# Reshaping a minibinder for a DUF3168 domain-containing protein

The target is a DUF3168 domain-containing protein.

Target sequence: MAESSEYELELAVMARVKADASFAGYCANRFFDRVPDNFSTFPYVAFGPSDNTPDDADCVYADEITFQIDVYSRGSGEAYGSAQVKKIASIIKKLLHDAEFSLTDNALANIQHRITRFRRESDGATNRAIMTFIATVELGD

Starting binder: NPNEENNAELLEFARERYEALMARPGGITEADIEFFAKLIEFLEENPEEASEELLEAIREFYEELLAAYRAAQ

Predicted starting complex, target first:
Amino acid sequence: MAESSEYELELAVMARVKADASFAGYCANRFFDRVPDNFSTFPYVAFGPSDNTPDDADCVYADEITFQIDVYSRGSGEAYGSAQVKKIASIIKKLLHDAEFSLTDNALANIQHRITRFRRESDGATNRAIMTFIATVELGD
Amino acid sequence: NPNEENNAELLEFARERYEALMARPGGITEADIEFFAKLIEFLEENPEEASEELLEAIREFYEELLAAYRAAQ
Repeated sequence: MAESSEYELELAVMARVKADASFAGYCANRFFDRVPDNFSTFPYVAFGPSDNTPDDADCVYADEITFQIDVYSRGSGEAYGSAQVKKIASIIKKLLHDAEFSLTDNALANIQHRITRFRRESDGATNRAIMTFIATVELGD
Repeated sequence: NPNEENNAELLEFARERYEALMARPGGITEADIEFFAKLIEFLEENPEEASEELLEAIREFYEELLAAYRAAQ
């Protein structure tokens, strides 16, 4: 059975970002699908909402997947303001925008960064980047 | 002073990766060496992210990995 396009994409994106040394320097392995309860180690990254829209053509079945990556930063120094969260977002954007990488059952045709929004959370201390990406994934058999 | 909790987690992350690579069937690749080299470069360029003790520990992991890699060539 061919693996889900959304699931393969999520695994590959997470693996690609976690393999980067600059990401590891900020976050170690802290890229989550679901953030653990009461998690308090910053910075960290997590997936946000995603959606999937069929994008079929003649002989090619494909999905257009829009997904979100959230970056959380707080603390002192560059994490007191927005500098750290912006630097981490820049790393993730560079890793994913127009990237080429393999999936297993499906094929990544295209992935692009759409937009990043920066905000401070209601606790007044946590900086967040809200990153949206769009990928076209050609479905396997 | 770097965040002590973040430094402890980065050390554990680096140590676990080092131990896994030293034990891996098929051996250490050039990409594995490059990861540690780039991590060290990142931490040297961003001293607020790591204590000197952490950086030295990661340098030791790198030197051991590099020696093992070269020995397998």

All structures and effects here come from computational predictions, and none has been measured.

## Where helix 1 meets the target's loops

Problem: Is the E9Y variant predicted to be a stronger binder?

Solution: Yes, stronger. The binder's E9 forms a salt bridge with target R30 and hydrogen-bonds to T41. Tyrosine gives these up, but packs against target A28, R30, F39 and T41 and hydrogen-bonds to N29. A broad ring with a polar tip seems to suit this partly polar surface. This variant becomes the template, the base for further substitutions.

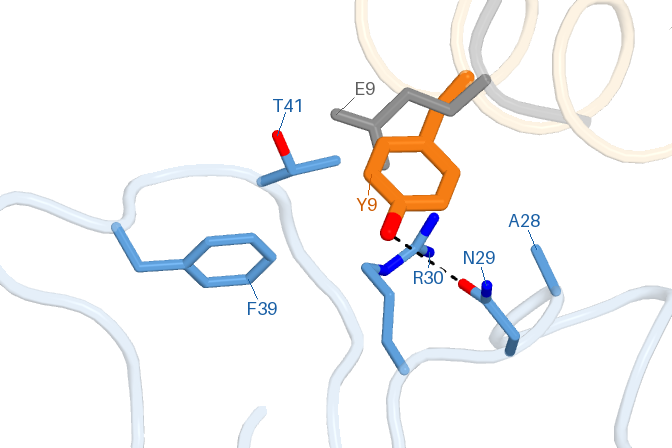
E9Y beside target A28, N29, R30, F39 and T41, with the old side chain gray, the new one orange and target residues blue. Each close-up shows one of several predicted models, with close polar atoms joined by dashes; the text counts only contacts that most of the models share.

Problem: Is predicted binding enhanced by the Y9F variant?

Solution: No, diminished. Phenylalanine still lies against target A28, R30 and T41, but loses the N29 hydrogen bond and the F39 contact. Only the hydroxyl differs, so that group appears to matter. Y9 stays.

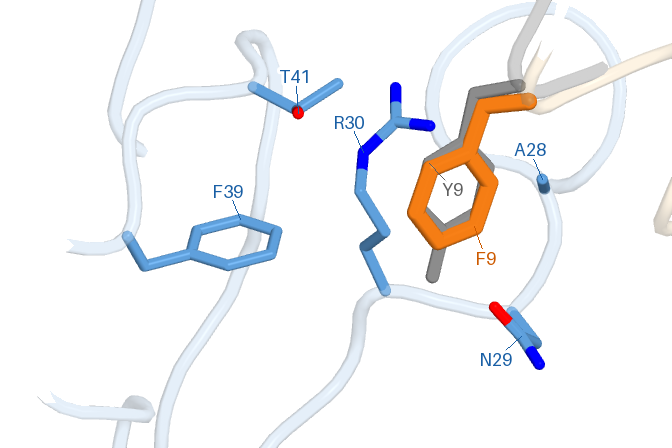
Y9F beside target A28, N29, R30, F39 and T41.

## On and off the binding face

Problem: True or false: combining F13M, F35M, L43V and N46R strengthens predicted binding.

Solution: False; it gets far weaker, and no reliable bound structure emerges. In the template, F13 rests on target A24, A28 and N29, and F35 on A19, A21 and A24. The binder's L43 and N46 only graze the target. Losing both rings may be costly, but the substitutions cannot be judged separately. All are discarded.

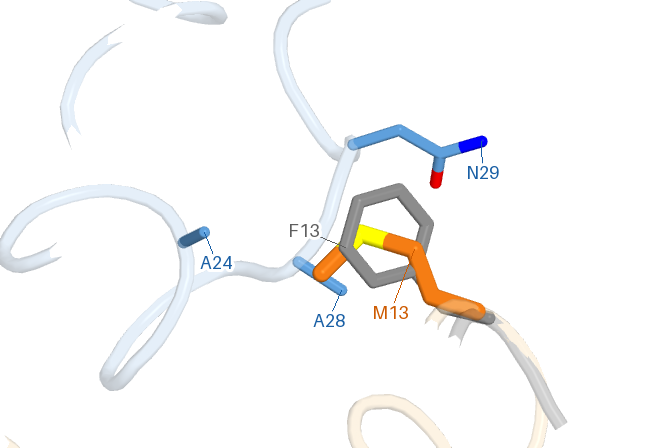
F13M near target A24, A28 and N29, with the variant laid onto the template's pose.

Problem: How would N3L change the binder's modelled engagement with the target?

Solution: It strengthens engagement. N3, near the start of helix 1, only brushes target S76, and leucine has no lasting target contact, so the contacts don't explain the gain. L3 joins the template.

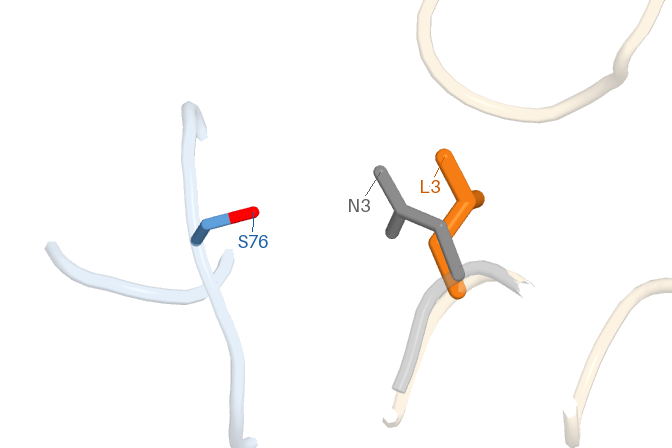
N3L near target S76.

Problem: How does E60Q change predicted affinity?

Solution: It probably leaves it unchanged. Position 60 is on binder helix 3, where neither side chain keeps contact with the target. Elsewhere, the binder's F13 loses touch with target A24 at no evident cost. The template keeps E60.

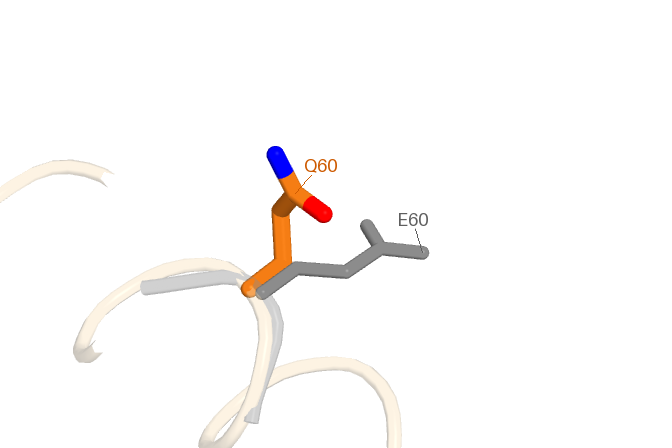
E60Q, with no target residue close enough to draw.

Problem: Is the L21A variant expected to be a stronger binder?

Solution: No, it's a much weaker one. Neither residue at this helix 1 position holds a contact with the target. The leucine may support the binder's own fold, which the interface contacts cannot confirm. L21 stays.

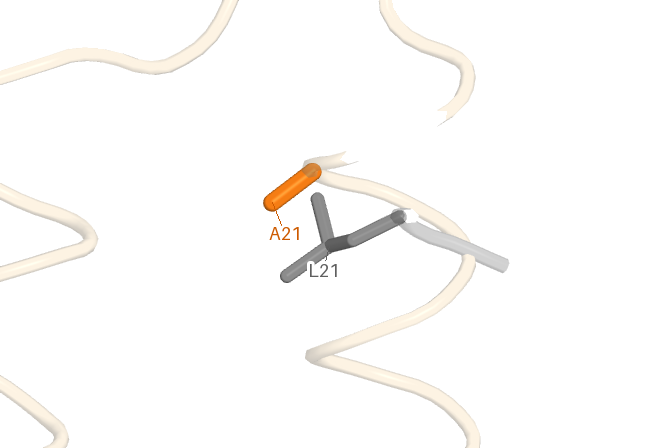
L21A, with no target residue close enough to draw.

## Facing the target helix around A24

Problem: Is modelled binding enhanced by the F42Y variant?

Solution: No, greatly diminished. F42, on binder helix 2, packs against target S22, G25 and Y26. Tyrosine adds a hydrogen bond to Y26 but loses S22. Glycine lets a ring come very close to the target's backbone, perhaps leaving no room for a hydroxyl without shifting the ring. F42 is kept.

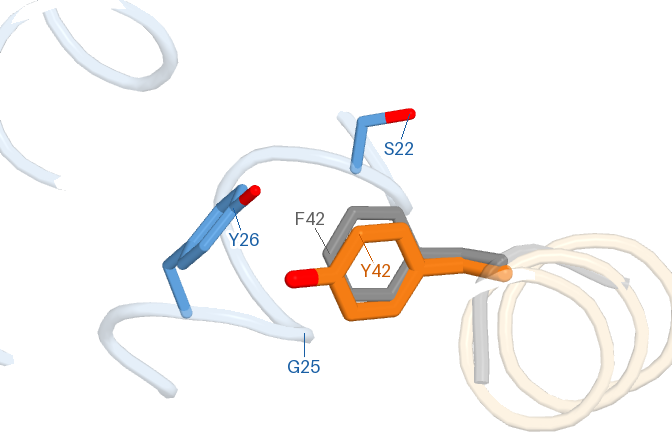
F42Y beside target S22, G25 and Y26.

Problem: True or false: F13V strengthens predicted binding.

Solution: False; it gets much weaker. At this helix 1 position, valine reaches target A28 and N29 but not A24. The binder's Y9 also loses its N29 hydrogen bond, while picking up target F39. Since the A24 contact lapsed harmlessly with E60Q, the broader loss of ring surface and the disturbance to Y9 are likelier causes. The substitution is dropped.

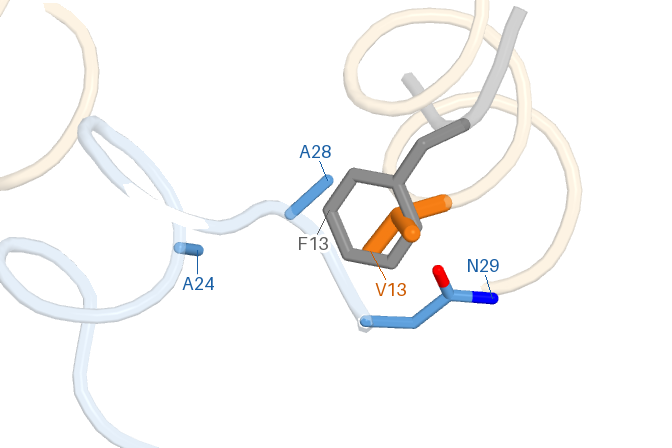
F13V beside target A24, A28 and N29.

Problem: How would F13W, A57G, I58V and E60Q together change modelled engagement?

Solution: They strengthen it. Tryptophan covers target A24, A28 and N29, as phenylalanine does, and the binder's P2 now packs against target R74. Positions 57, 58 and 60, on helix 3, have no persistent target contact before or after. The larger ring is a plausible contributor, but no variant isolates it. All four substitutions enter the template.

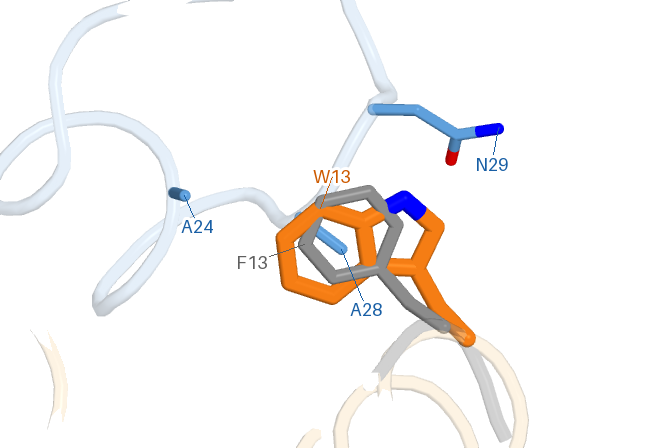
F13W beside target A24, A28 and N29.

Problem: How does W13M change predicted affinity?

Solution: It probably lowers it sharply. Methionine retains target A28 and N29 but misses A24. The binder's P2 also leaves target R74, N6 loses its hydrogen bond to the Y26 backbone, and Y9 leaves A28. New contacts from binder Y9, R17 and F35 to target F39, K18 and D20, respectively, don't compensate. Together with F13V, this suggests the patch needs a broad, rigid ring. W13 stays.

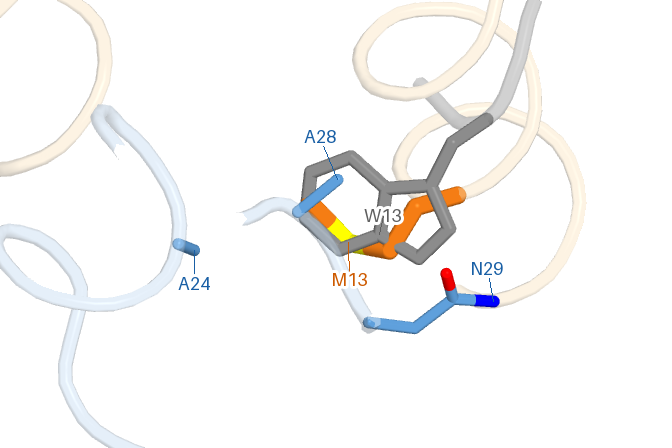
W13M beside target A24, A28 and N29.

## Helix 1 and the loop around T41

Problem: Is the Y9D variant predicted to be a stronger binder?

Solution: No, weaker. Aspartate restores a salt bridge to target R30 and still touches T41, but gives up the packing on A28 and N29 and the N29 hydrogen bond. As with glutamate, pairing charges seems worth less here than tyrosine's ring and hydroxyl. Y9 remains.

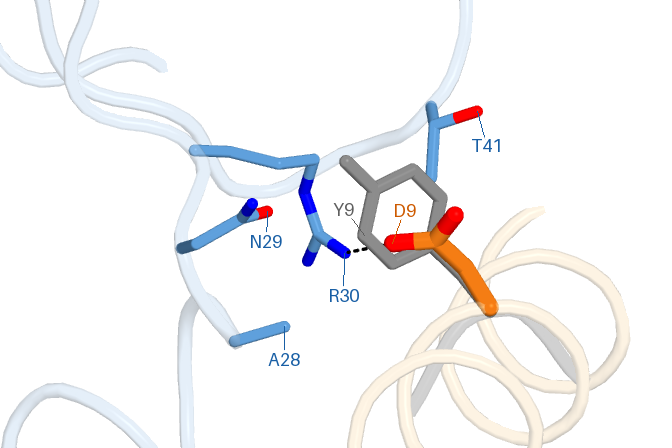
Y9D beside target A28, N29, R30 and T41.

Problem: Is computed binding enhanced by the E5P variant?

Solution: No, diminished. The binder's E5 lightly touches target S40 and T41. Proline loses that contact, and binder P2 comes away from target R74. Lacking a backbone NH, proline may distort the start of helix 1. E5 is retained.

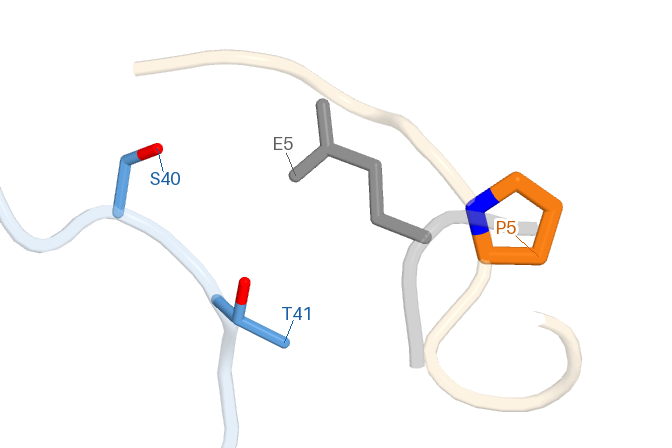
E5P near target S40 and T41.

## Around target A21 and G25

Problem: True or false: L39R strengthens predicted binding.

Solution: False; it gets far weaker. L39, on binder helix 2, skims target A21, A24 and G25, whereas arginine skims only A24. Binder K38 settles onto target A21, but binder Y9, L10 and F35 lose packing on target N29, G25 and A24, respectively. A long, charged side chain probably disrupts this close, nonpolar fit. L39 stays.

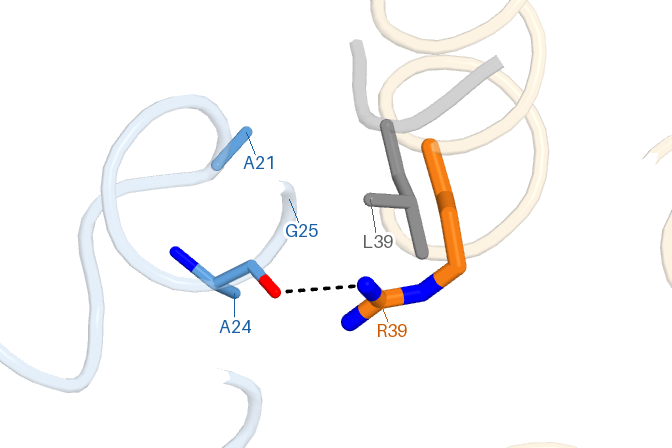
L39R beside target A21, A24 and G25.

Problem: How would K38L change modelled engagement?

Solution: It leaves engagement about the same. On helix 2, both lysine and leucine make only glancing contact with target A21, so this position seems too peripheral for added hydrophobicity to pay. The template keeps K38.

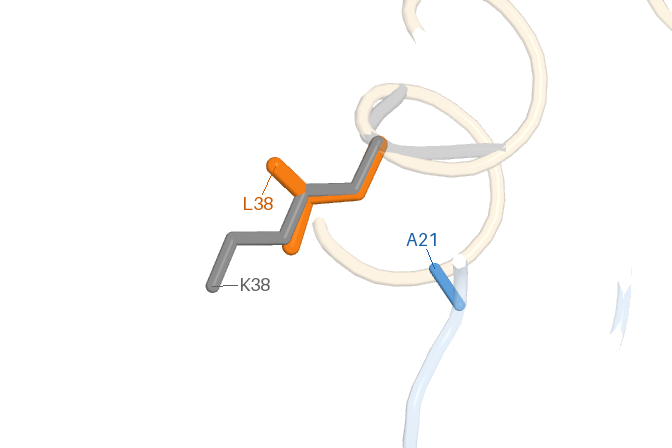
K38L near target A21.

Problem: How does combining L10G, W13L, F35M and K38L change predicted affinity?

Solution: It probably lowers it drastically, and the complex can no longer be modelled with confidence. In the template, L10 sits on target G25 and A28, W13 on A24, A28 and N29, and F35 on A21 and A24, while K38 grazes A21. K38L alone changes little, which points toward the others without singling one out. They remove much nonpolar surface, and glycine can also loosen a helix. None is kept.

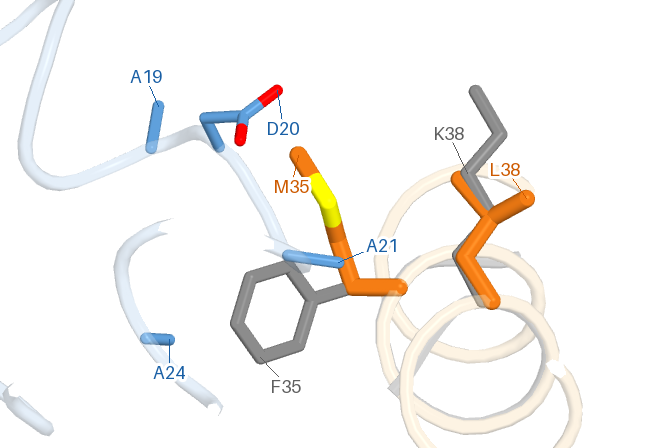
F35M and K38L near target A19, D20, A21 and A24, with the variant laid onto the template's pose.

Problem: Is the L10I variant expected to be a stronger binder?

Solution: No, it is predicted to bind about as well. Leucine, on helix 1, packs against target G25 and A28. Isoleucine instead touches A24, G25, Y26 and A28 lightly, and binder Y9 loses its packing on N29. Either shape seems tolerable, and L10 stays.

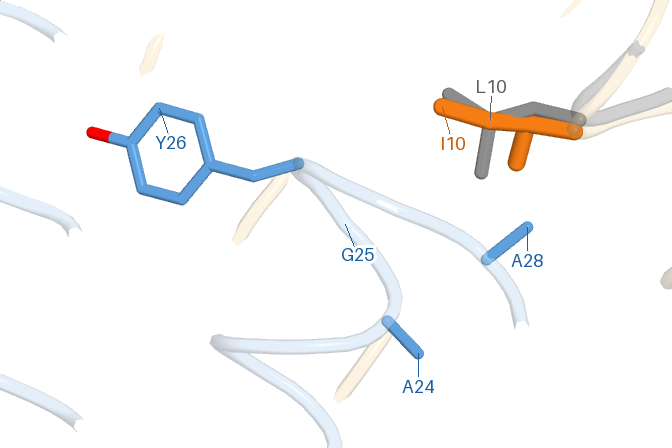
L10I beside target A24, G25, Y26 and A28.

## The whole interface

The best design carries N3L, E9Y, F13W, A57G, I58V and E60Q. It is predicted to bind far better than the starting binder, with a confidently modelled interface.

Final binder: NPLEENNAYLLEWARERYEALMARPGGITEADIEFFAKLIEFLEENPEEASEELLEGVRQFYEELLAAYRAAQ

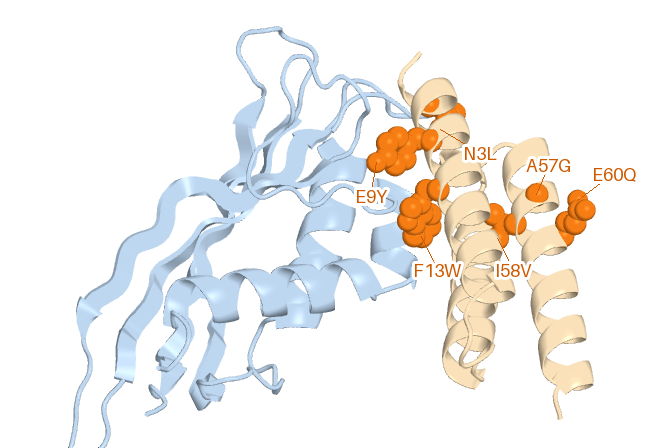
The final complex, with the target pale blue, the binder pale orange and side chains that differ from the start as orange spheres.

The predictions favor large nonpolar side chains from binder helices 1 and 2 laid over the target's small A21, A24, G25 and A28. That means a broad aromatic ring at binder position 13, leucine or isoleucine at 10, leucine at 39 and phenylalanine at 42. F35 covers target A21 and A24, though it is never varied alone. At position 9, tyrosine is favored, packing on target R30 and T41 and hydrogen-bonding to N29.

Polar contacts border this patch: binder N6 with target Y26 and R30, binder E48 with target K87, and binder E49 with target Q84. Their individual value is untested. Leucine is also favored at binder positions 3 and 21, despite making no lasting target contact.

The predictions argue against an acid or phenylalanine at binder position 9, valine or methionine at 13, proline at 5, alanine at 21, arginine at 39 and tyrosine at 42. On this surface, a new salt bridge or hydrogen bond does not appear to repay lost packing.